Engineer: The target is a YkgJ family cysteine cluster protein from Desulfurococcaceae, possibly a single domain of it.

Target sequence: MMRLAYKLSFVNFGDICSSCLQNCCKRFYSILLPDEEEEFNNVSFPIKTERGVIKCIGAYNGKQCPFLDENGRCTIYENRPLDCRLWPVMIYIDFKTRERIIYLDLECPAVRSGKIPVSIVKRIVEALKNLELSDEWLEKYTLAPWPNNLVEIGRFKK

Starting minibinder: SLLEELRDLIETIEFSPSLLIRAIRMREALRRARGISEKERRQREKNIKTFFEIIAIWFRQLAQDFEDFIEKVKRQ

In silico complex, binder last:
């Protein structure tokens, strides 16, 4: 049985992120898919949204992600949740049109410096168009706190 | 194969102009936007400027990728 996250196994930014002064595993948390929740139950925490509770892992309450080692690398890299593989890309749902909207995070230093090639961003966008993400999960994902530093890079309807 | 690499490069080249079109449309939409705070407007202007800068970097990298591909073909 294959988790949806493994469809993005081609995403590998470990060397870029381990040398990044703004390591996201020190700053952000990721939202778990339903098929990921059991595996991470002992380290996850709830975040309330208007559409329900989401389970998350990562940096929270002033503490870094529990899987971040002293060298800036993820100890579970090959088993990362989907959301950890997407960054600096995100996918939300428009509640009115039901379209999926794909965003790029402009505050990512690797994006700003060109260390993340556009070809990988394109591959992530195409993979997201083919994933079977439920509307219910995307509604909760969309309602989690958003940074104001995102730009739309794709839009499609399922 | 070389043809598969070329096809992927072409698809990547086609993806990149769509980003520029989006950036231009975002700027036009911001110019027409009403009811947003000065702080929000300045943040969105900064985002759009940054987006243009990233797109420019990516276009330069694609040009280099194309040159690298040609050199690879020449060496066979």
């Amino acid at each position: 049985m294959m988790r949806l996250a493994y469809k993005l196994s081609f995403v590998n930014f470990g060397d870029i992120c381990s040398s990044c002064l703004q390591n996201c595993c020190k700053r952000f948390y990721s939202i778990l898919l339903p098929d990921e929740e059991e595996e991470f139950n002992n380290v996850s925490f709830p975040i309330k949204t208007e559409r329900g509770v989401i389970k998350c892992i990562g940096a929270y309450n002033g503490k870094q992600c529990p899987f971040l080692d002293e060298n800036g690398r993820c100890t579970i890299y090959e088993n990362r949740p989907l959301d950890c593989r997407l960054w600096p890309v995100m996918i939300y749902i428009d509640f009115k049109t039901r379209e999926r909207i794909i965003y790029l995070d402009l505050e990512c230093p690797a994006v700003r410096s060109g260390k993340i090639p556009v070809s990988i961003v394109k591959r992530i966008v195409e993979a997201l168009k083919n994933l079977e993400l439920s509307d219910e999960w995307l509604e909760k994902y969309t309602l989690a706190p958003w940074p104001n530093n995102l730009v739309e890079i794709g839009r499609f309807k399922k | 194969s070389l043809l598969e690499e070329l096809r992927d490069l072409i698809e990547t080249i086609e993806f990149s102009p769509s980003l520029l079109i989006r950036a231009i449309r975002m700027r036009e939409a911001l110019r027409r936007a009403r009811g947003i705070s000065e702080k929000e407007r300045r943040q969105r202007e900064k985002n759009i400027k940054t987006f243009f800068e990233i797109i420019a970097i990516w276009f330069r990298q694609l040009a280099q990728d194309f040159e690298d591909f040609i050199e690879k073909v020449k060496r066979q």

Analyst: All structures and binding outcomes here are computed, and none has been checked by experiment.

Engineer: With the starting design as the reference, what do S16->N, L19->A, I54->S and L62->K do?

Analyst: Predicted affinity decreases sharply, and the variant has no reliable binding pose. In the reference, binder L19 rests on target I153, I54 on target V111 and R112, and L62 on target V118, which S16 only grazes. Shrinking or charging those hydrophobic side chains probably weakens the fit, though no single edit can be blamed.

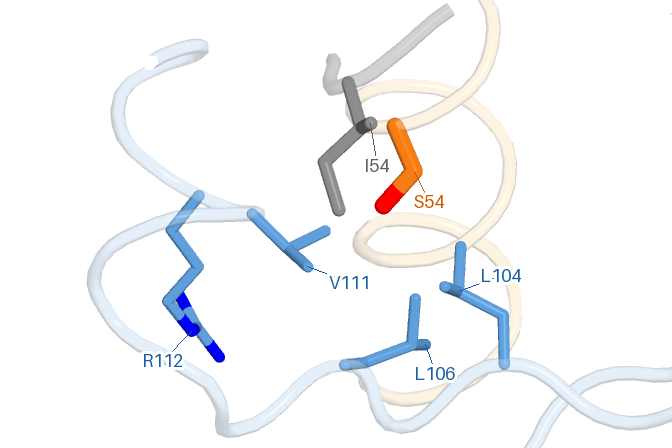
I54->S, laid onto the reference pose near target L106, V111 and R112, with the old side chain gray, the new one orange and target residues blue. Throughout, dashed lines are the polar contacts of just the one model drawn; the discussion ignores those that don't recur across predictions.

Engineer: What about F15->T alone?

Analyst: Predicted affinity is lower. The phenylalanine, on the binder's first helix, covers V118, V121 and K122 of a target helix. Threonine only brushes V118 and K122, and binder T12 loses its hold on them too. A short, polar side chain seems unable to fill this site.

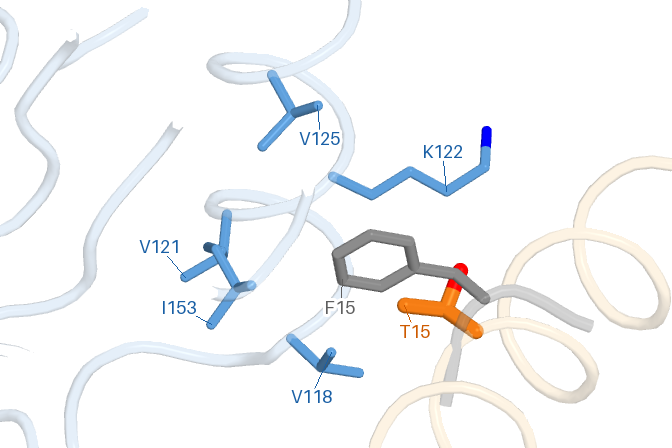
F15->T beside target V118, V121 and K122.

Engineer: How does a variant with L19->M, R22->F, Q43->V and L62->E fare?

Analyst: It is predicted to be very damaging, with no dependable pose. Binder R22 gives up its salt bridge to target E152, L19 changes shape beside target I153, and position 62 brings a charge to target V118. Q43 has no steady contact to lose. The effects can't be separated.

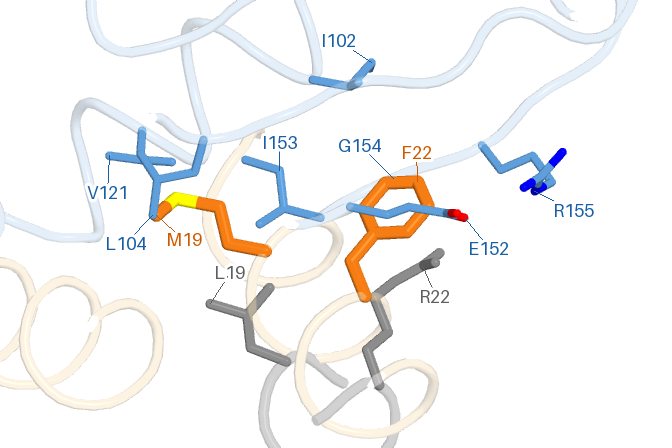
R22->F and L19->M, laid onto the reference pose near target E152, I153 and G154.

Engineer: And D8->S, E11->P, F15->L and R22->Q?

Analyst: Predicted affinity is far lower, and the binder's placement is uncertain. The edits remove the F15 ring and the salt bridges from binder E11 to target K122 and from R22 to target E152, while D8 only skims K122. Proline may also disrupt the first helix.

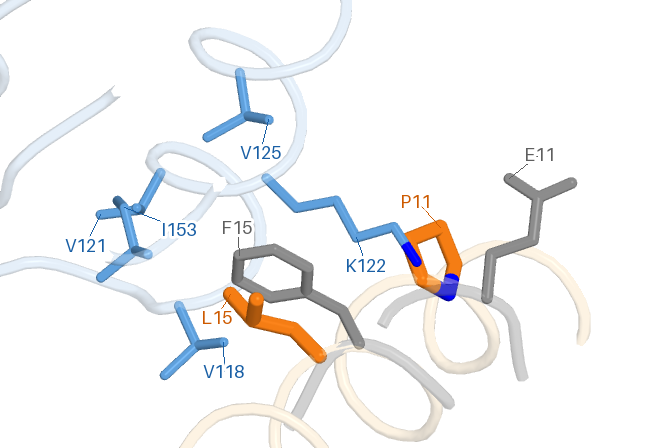
F15->L and E11->P near target V118, V121 and K122.

Engineer: What happens with F51->L?

Analyst: Predicted affinity decreases. From the binder's second helix, F51 spans V151 and I153 on a target strand, whereas leucine reaches only V151. Binder T12, R22 and I54 also shed contacts. Leucine is hydrophobic too, so the ring's reach is probably what matters.

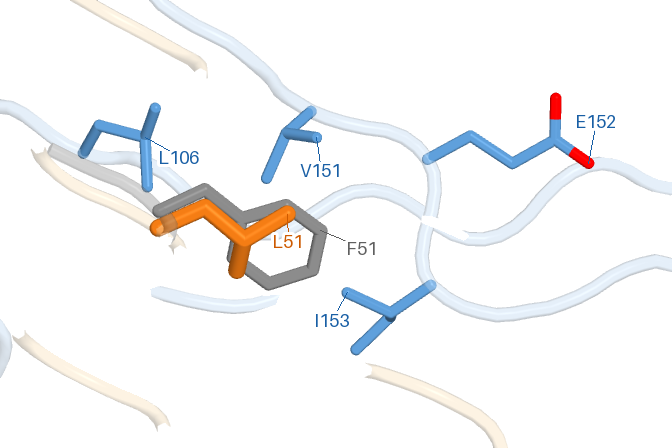
F51->L beside target V151 and I153.

Engineer: Suppose we combine F15->Y, R22->V, Q43->A and W58->Y.

Analyst: That is predicted to be highly damaging, and no trustworthy pose emerges. Binder W58 lies against target L104, V118 and V121 and hydrogen-bonds to the backbone of target I116. Tyrosine may not reproduce that fit, and at 15 it brings a hydroxyl to a greasy patch. With R22 also replaced, the cause stays open.

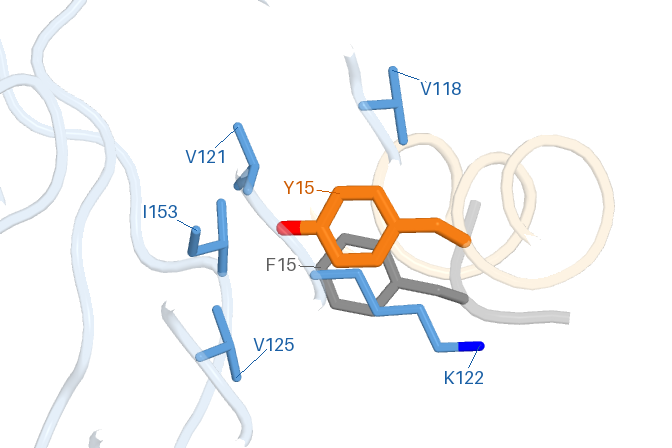
F15->Y near target V118, V121 and K122.

Engineer: What of E11->R, R22->E, M26->A and Q43->S?

Analyst: The set is predicted to be tolerated, with affinity about unchanged. Both salt bridges become like-charge pairings, binder R11 with target K122 and binder E22 with target E152. A26 loses target V151, though E22 still touches target I153, S43 grazes target N149, and binder I57 settles against target G114. The salt bridges appear dispensable, at least in this combination.

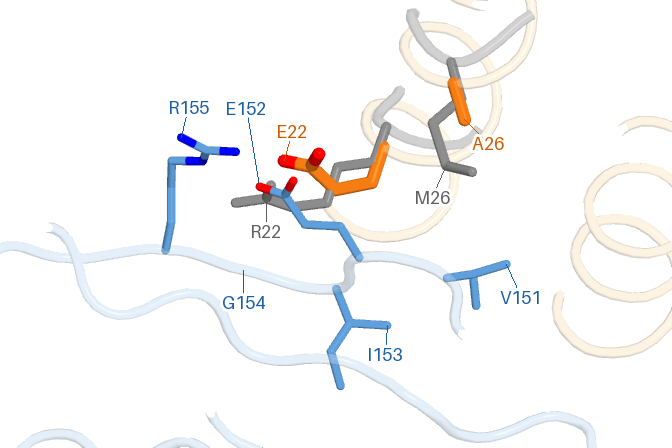
R22->E and M26->A near target V151, E152 and I153.

Engineer: How does F15->M do?

Analyst: Predicted affinity is lower. Methionine keeps target K122 but loses V118 and V121, and binder I54 slips off target R112. A flexible hydrophobic chain apparently can't replace the broad, rigid ring.

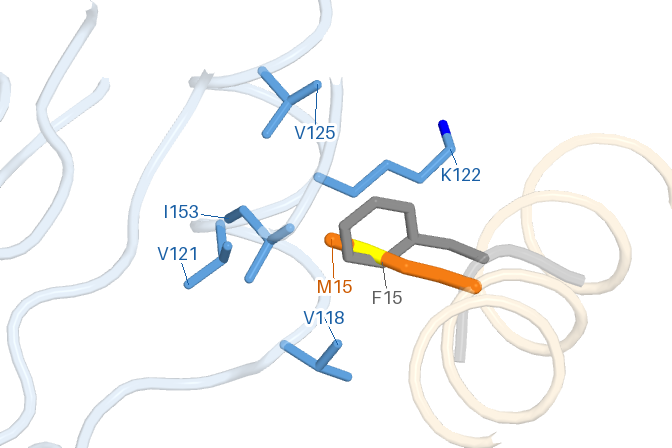
F15->M beside target V118, V121 and K122.

Engineer: And F15->L paired with L62->R?

Analyst: Predicted affinity decreases steeply, leaving no credible pose. Both binder positions contact target V118 in the reference. A smaller side chain at one and a charge at the other plausibly undo that hydrophobic patch, in unknown shares.

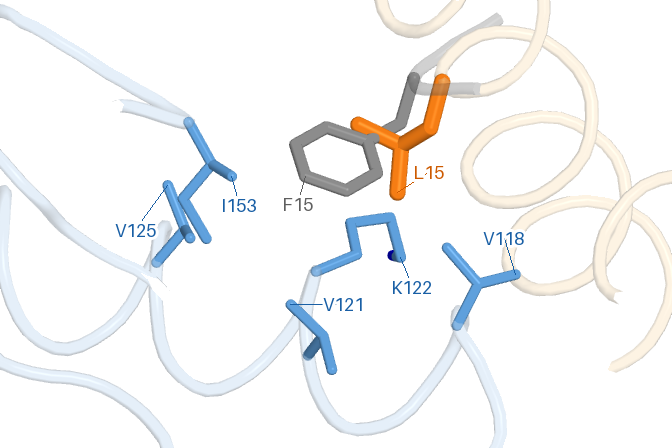
F15->L, laid onto the reference pose near target V118, V121 and K122.

Engineer: What do R22->K and I57->A give?

Analyst: They are predicted to be damaging. Lysine keeps the salt bridge to target E152 and the contact with I153, but loses G154. Binder I57 only skims target R112 and G114, and alanine skims just G114. Binder T12 also leaves target K122. These small shifts don't clearly explain the result.

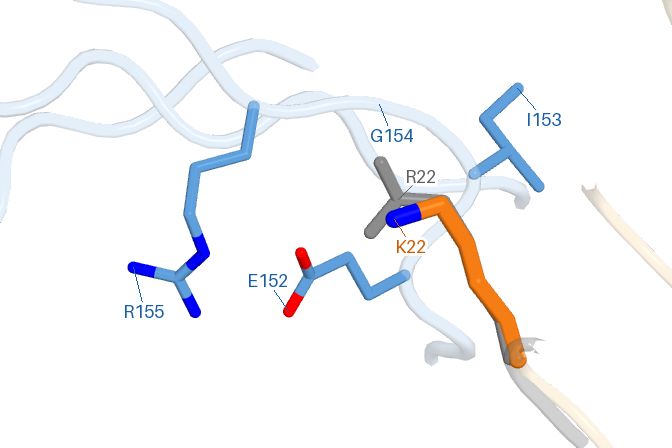
R22->K near target E152, I153 and G154.

Engineer: What about M26->Q?

Analyst: Predicted affinity increases, and this variant becomes the reference. Methionine leans on target V151, while glutamine lies against target E152 and hydrogen-bonds to its backbone. The amide probably suits this strand because it offers an exposed backbone group a partner.

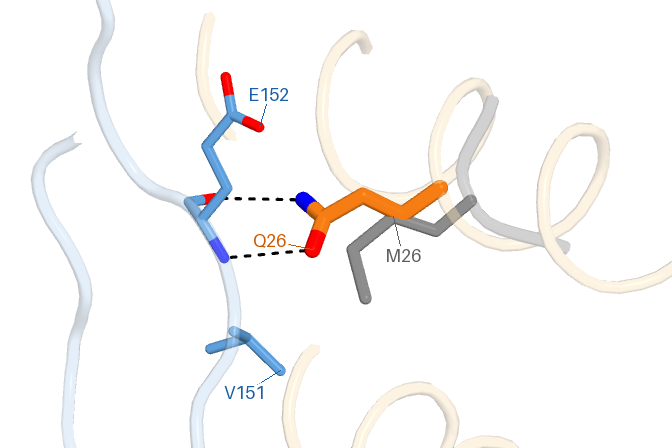
M26->Q beside target V151 and E152.

Engineer: How about S16->N with F66->Y?

Analyst: The pair is predicted to be advantageous, so both edits join the reference. Binder position 16 loses its faint touch on target V118, position 66 has no steady target contact either way, and binder N47 loses a hydrogen bond to the backbone of target N148. The contacts don't account for the gain.

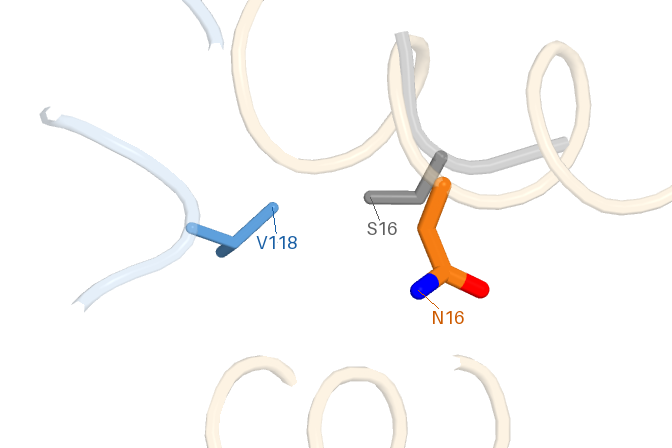
S16->N near target V118.

Engineer: Next, what do F15->T, L19->N, F51->Y and Q61->I do?

Analyst: Predicted affinity is much lower, and the binder can't be placed reliably. F15->T is already costly alone. Here, binder positions 19 and 51 also bring polar groups to target I153, and isoleucine can't make Q61's hydrogen bond to the backbone of target G114. Any of these could add to the loss.

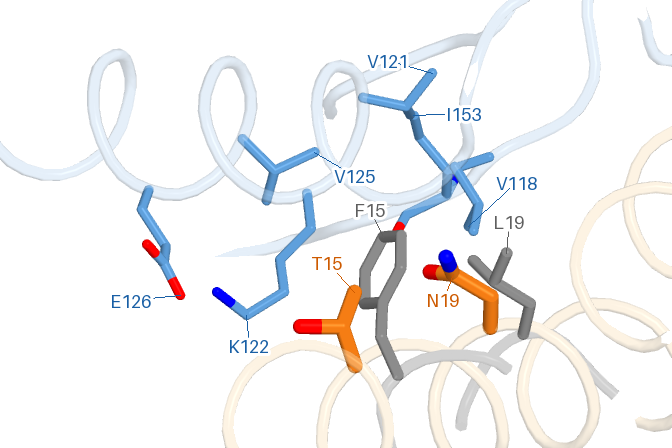
F15->T and L19->N, laid onto the reference pose near target V118, K122 and I153.

Engineer: And Q26->M together with K74->L?

Analyst: Predicted affinity decreases. Methionine returns to target V151, and the hydrogen bond to the backbone of target E152 disappears. Binder position 74 has no steady target contact with either residue. Given the result for M26->Q alone, losing glutamine is the likelier cause.

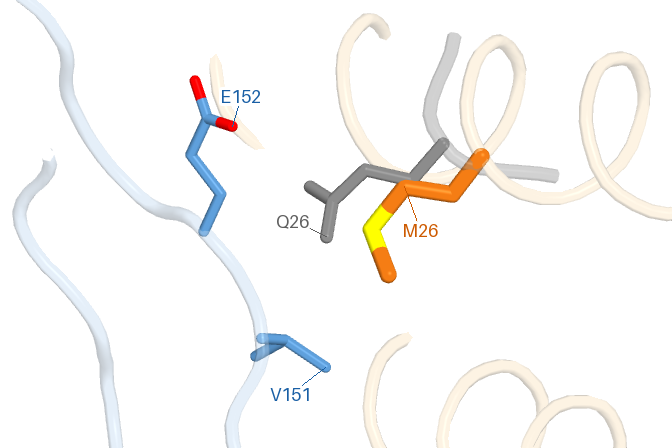
Q26->M beside target V151 and E152.

Engineer: What comes of R22->V, F51->Y, I54->V and Q61->S?

Analyst: Predicted affinity stays about level, and the reference is kept. V22 touches target E152 and I153 but lacks arginine's salt bridge and its hydrogen bond to the I153 backbone. It also removes a like charge near target R155. V54 keeps target R112 but not V111, and S61 loses the bond to target G114. Y51 still spans target V151 and I153 and adds a hydrogen bond to the E152 backbone, which may offset the losses.

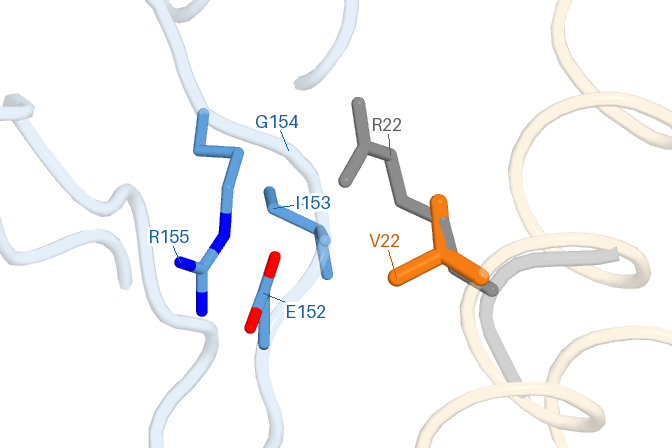
R22->V near target E152, I153 and R155.

Engineer: What about R42->K and V73->A?

Analyst: Both together are predicted to be tolerated, with no clear change, so neither is carried forward. These positions on the binder's second helix have no steady target contact before or after. Binder N47 regains its bond to the backbone of target N148, without evident benefit.

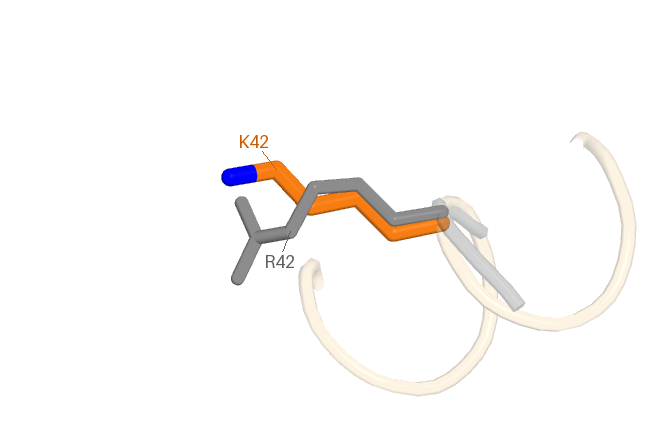
R42->K, with no target residue close enough to draw.

Engineer: How do L19->I and F51->V fare?

Analyst: Predicted affinity is lower. I19 keeps leucine's contact with target I153, but V51 touches target L106 and V151 and misses I153. New contacts from binder T12 to target K122 and F15 to target V125 don't compensate. The echo of F51->L points to the missing ring, though L19->I may contribute.

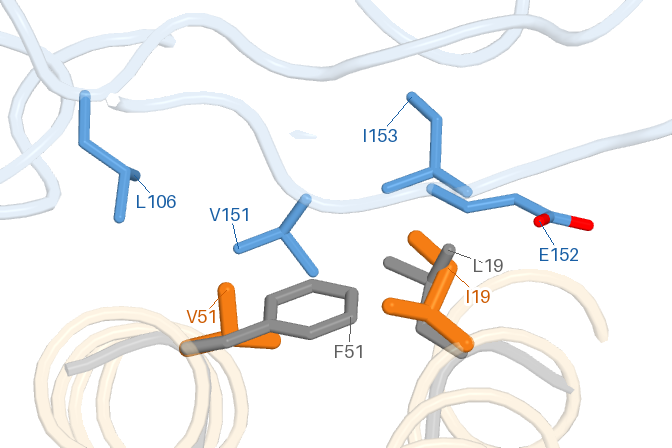
F51->V and L19->I near target L106, V151 and I153.

Engineer: And P17->T, S37->G, I54->V and V73->A?

Analyst: Predicted affinity is higher, and all of these edits enter the reference. Only binder position 54 steadily contacts the target, and valine keeps isoleucine's partners, V111 and R112. Binder F15 gains target V125 and N16 gains target V118, while N47 leaves target L106. Replacing a proline in the first helix or putting glycine in the loop may help the binder settle, but no edit is isolated.

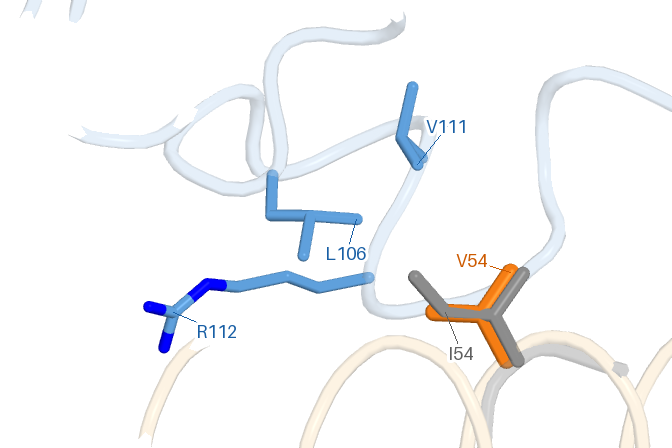
I54->V beside target L106, V111 and R112.

Engineer: What do D8->G, E11->R, F15->Q and Q61->E do?

Analyst: They are predicted to be strongly damaging. Q15 keeps only target K122, losing V118, V121 and V125. E61 merely grazes target S113 and G114, without glutamine's backbone hydrogen bond, and binder positions 8 and 11 end up with no steady contact. A new hydrogen bond from binder S18 to target K122 doesn't make up for this. Losing the F15 ring probably contributes, as the single edits there suggest.

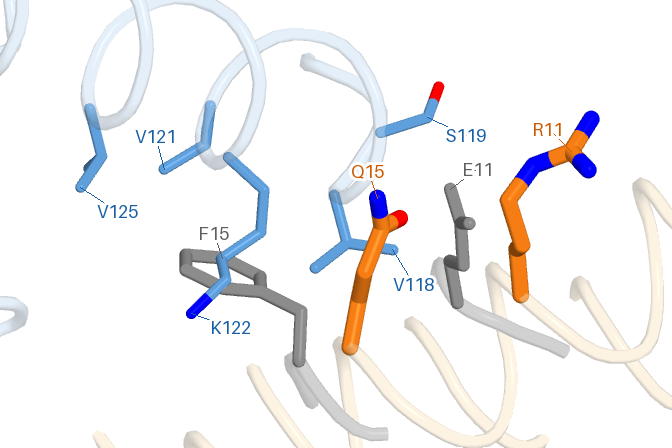
F15->Q and E11->R near target V118, V121, K122 and V125.

Engineer: Which design is best overall?

Analyst: The current reference, carrying S16->N, P17->T, M26->Q, S37->G, I54->V, F66->Y and V73->A. Its predicted affinity is far higher than the starting design's, and its interface is modelled with confidence.

Final sequence: SLLEELRDLIETIEFNTSLLIRAIRQREALRRARGIGEKERRQREKNIKTFFEVIAIWFRQLAQDYEDFIEKAKRQ

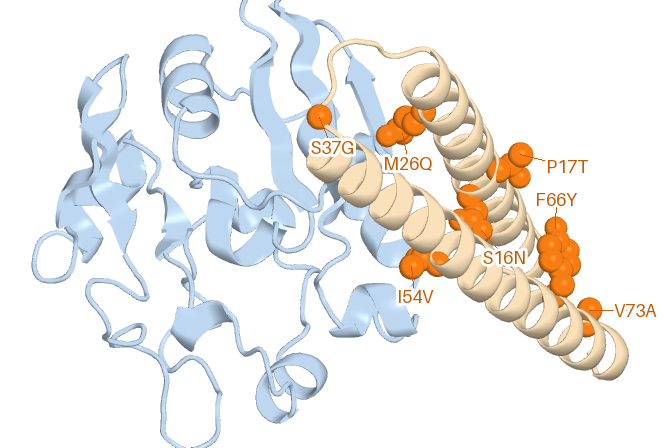
The whole final complex, with the target pale blue, the binder pale orange and side chains that differ from the start as orange spheres.

Engineer: So what does this target want from a binder?

Analyst: The predictions favor aromatic rings on two hydrophobic patches. Binder F15 covers target V118, V121, K122 and V125, with W58 and L62 sharing that patch. Binder F51 spans target V151 and I153, with L19 alongside, and tyrosine at 51 is tolerated in one combination. Valine or isoleucine at 54 suits target V111 and R112.

Around these patches, the predictions favor glutamine at binder position 26, bonding to the backbone of target E152. Q61 makes a similar bond to target G114, though its loss can be absorbed. The salt bridges from binder positions 11 and 22 look negotiable.

The main thing to avoid is a non-aromatic side chain at 15 or 51. Charges at 62, small or polar residues at 19 and replacing W58 also look risky, although those edits appear only alongside others.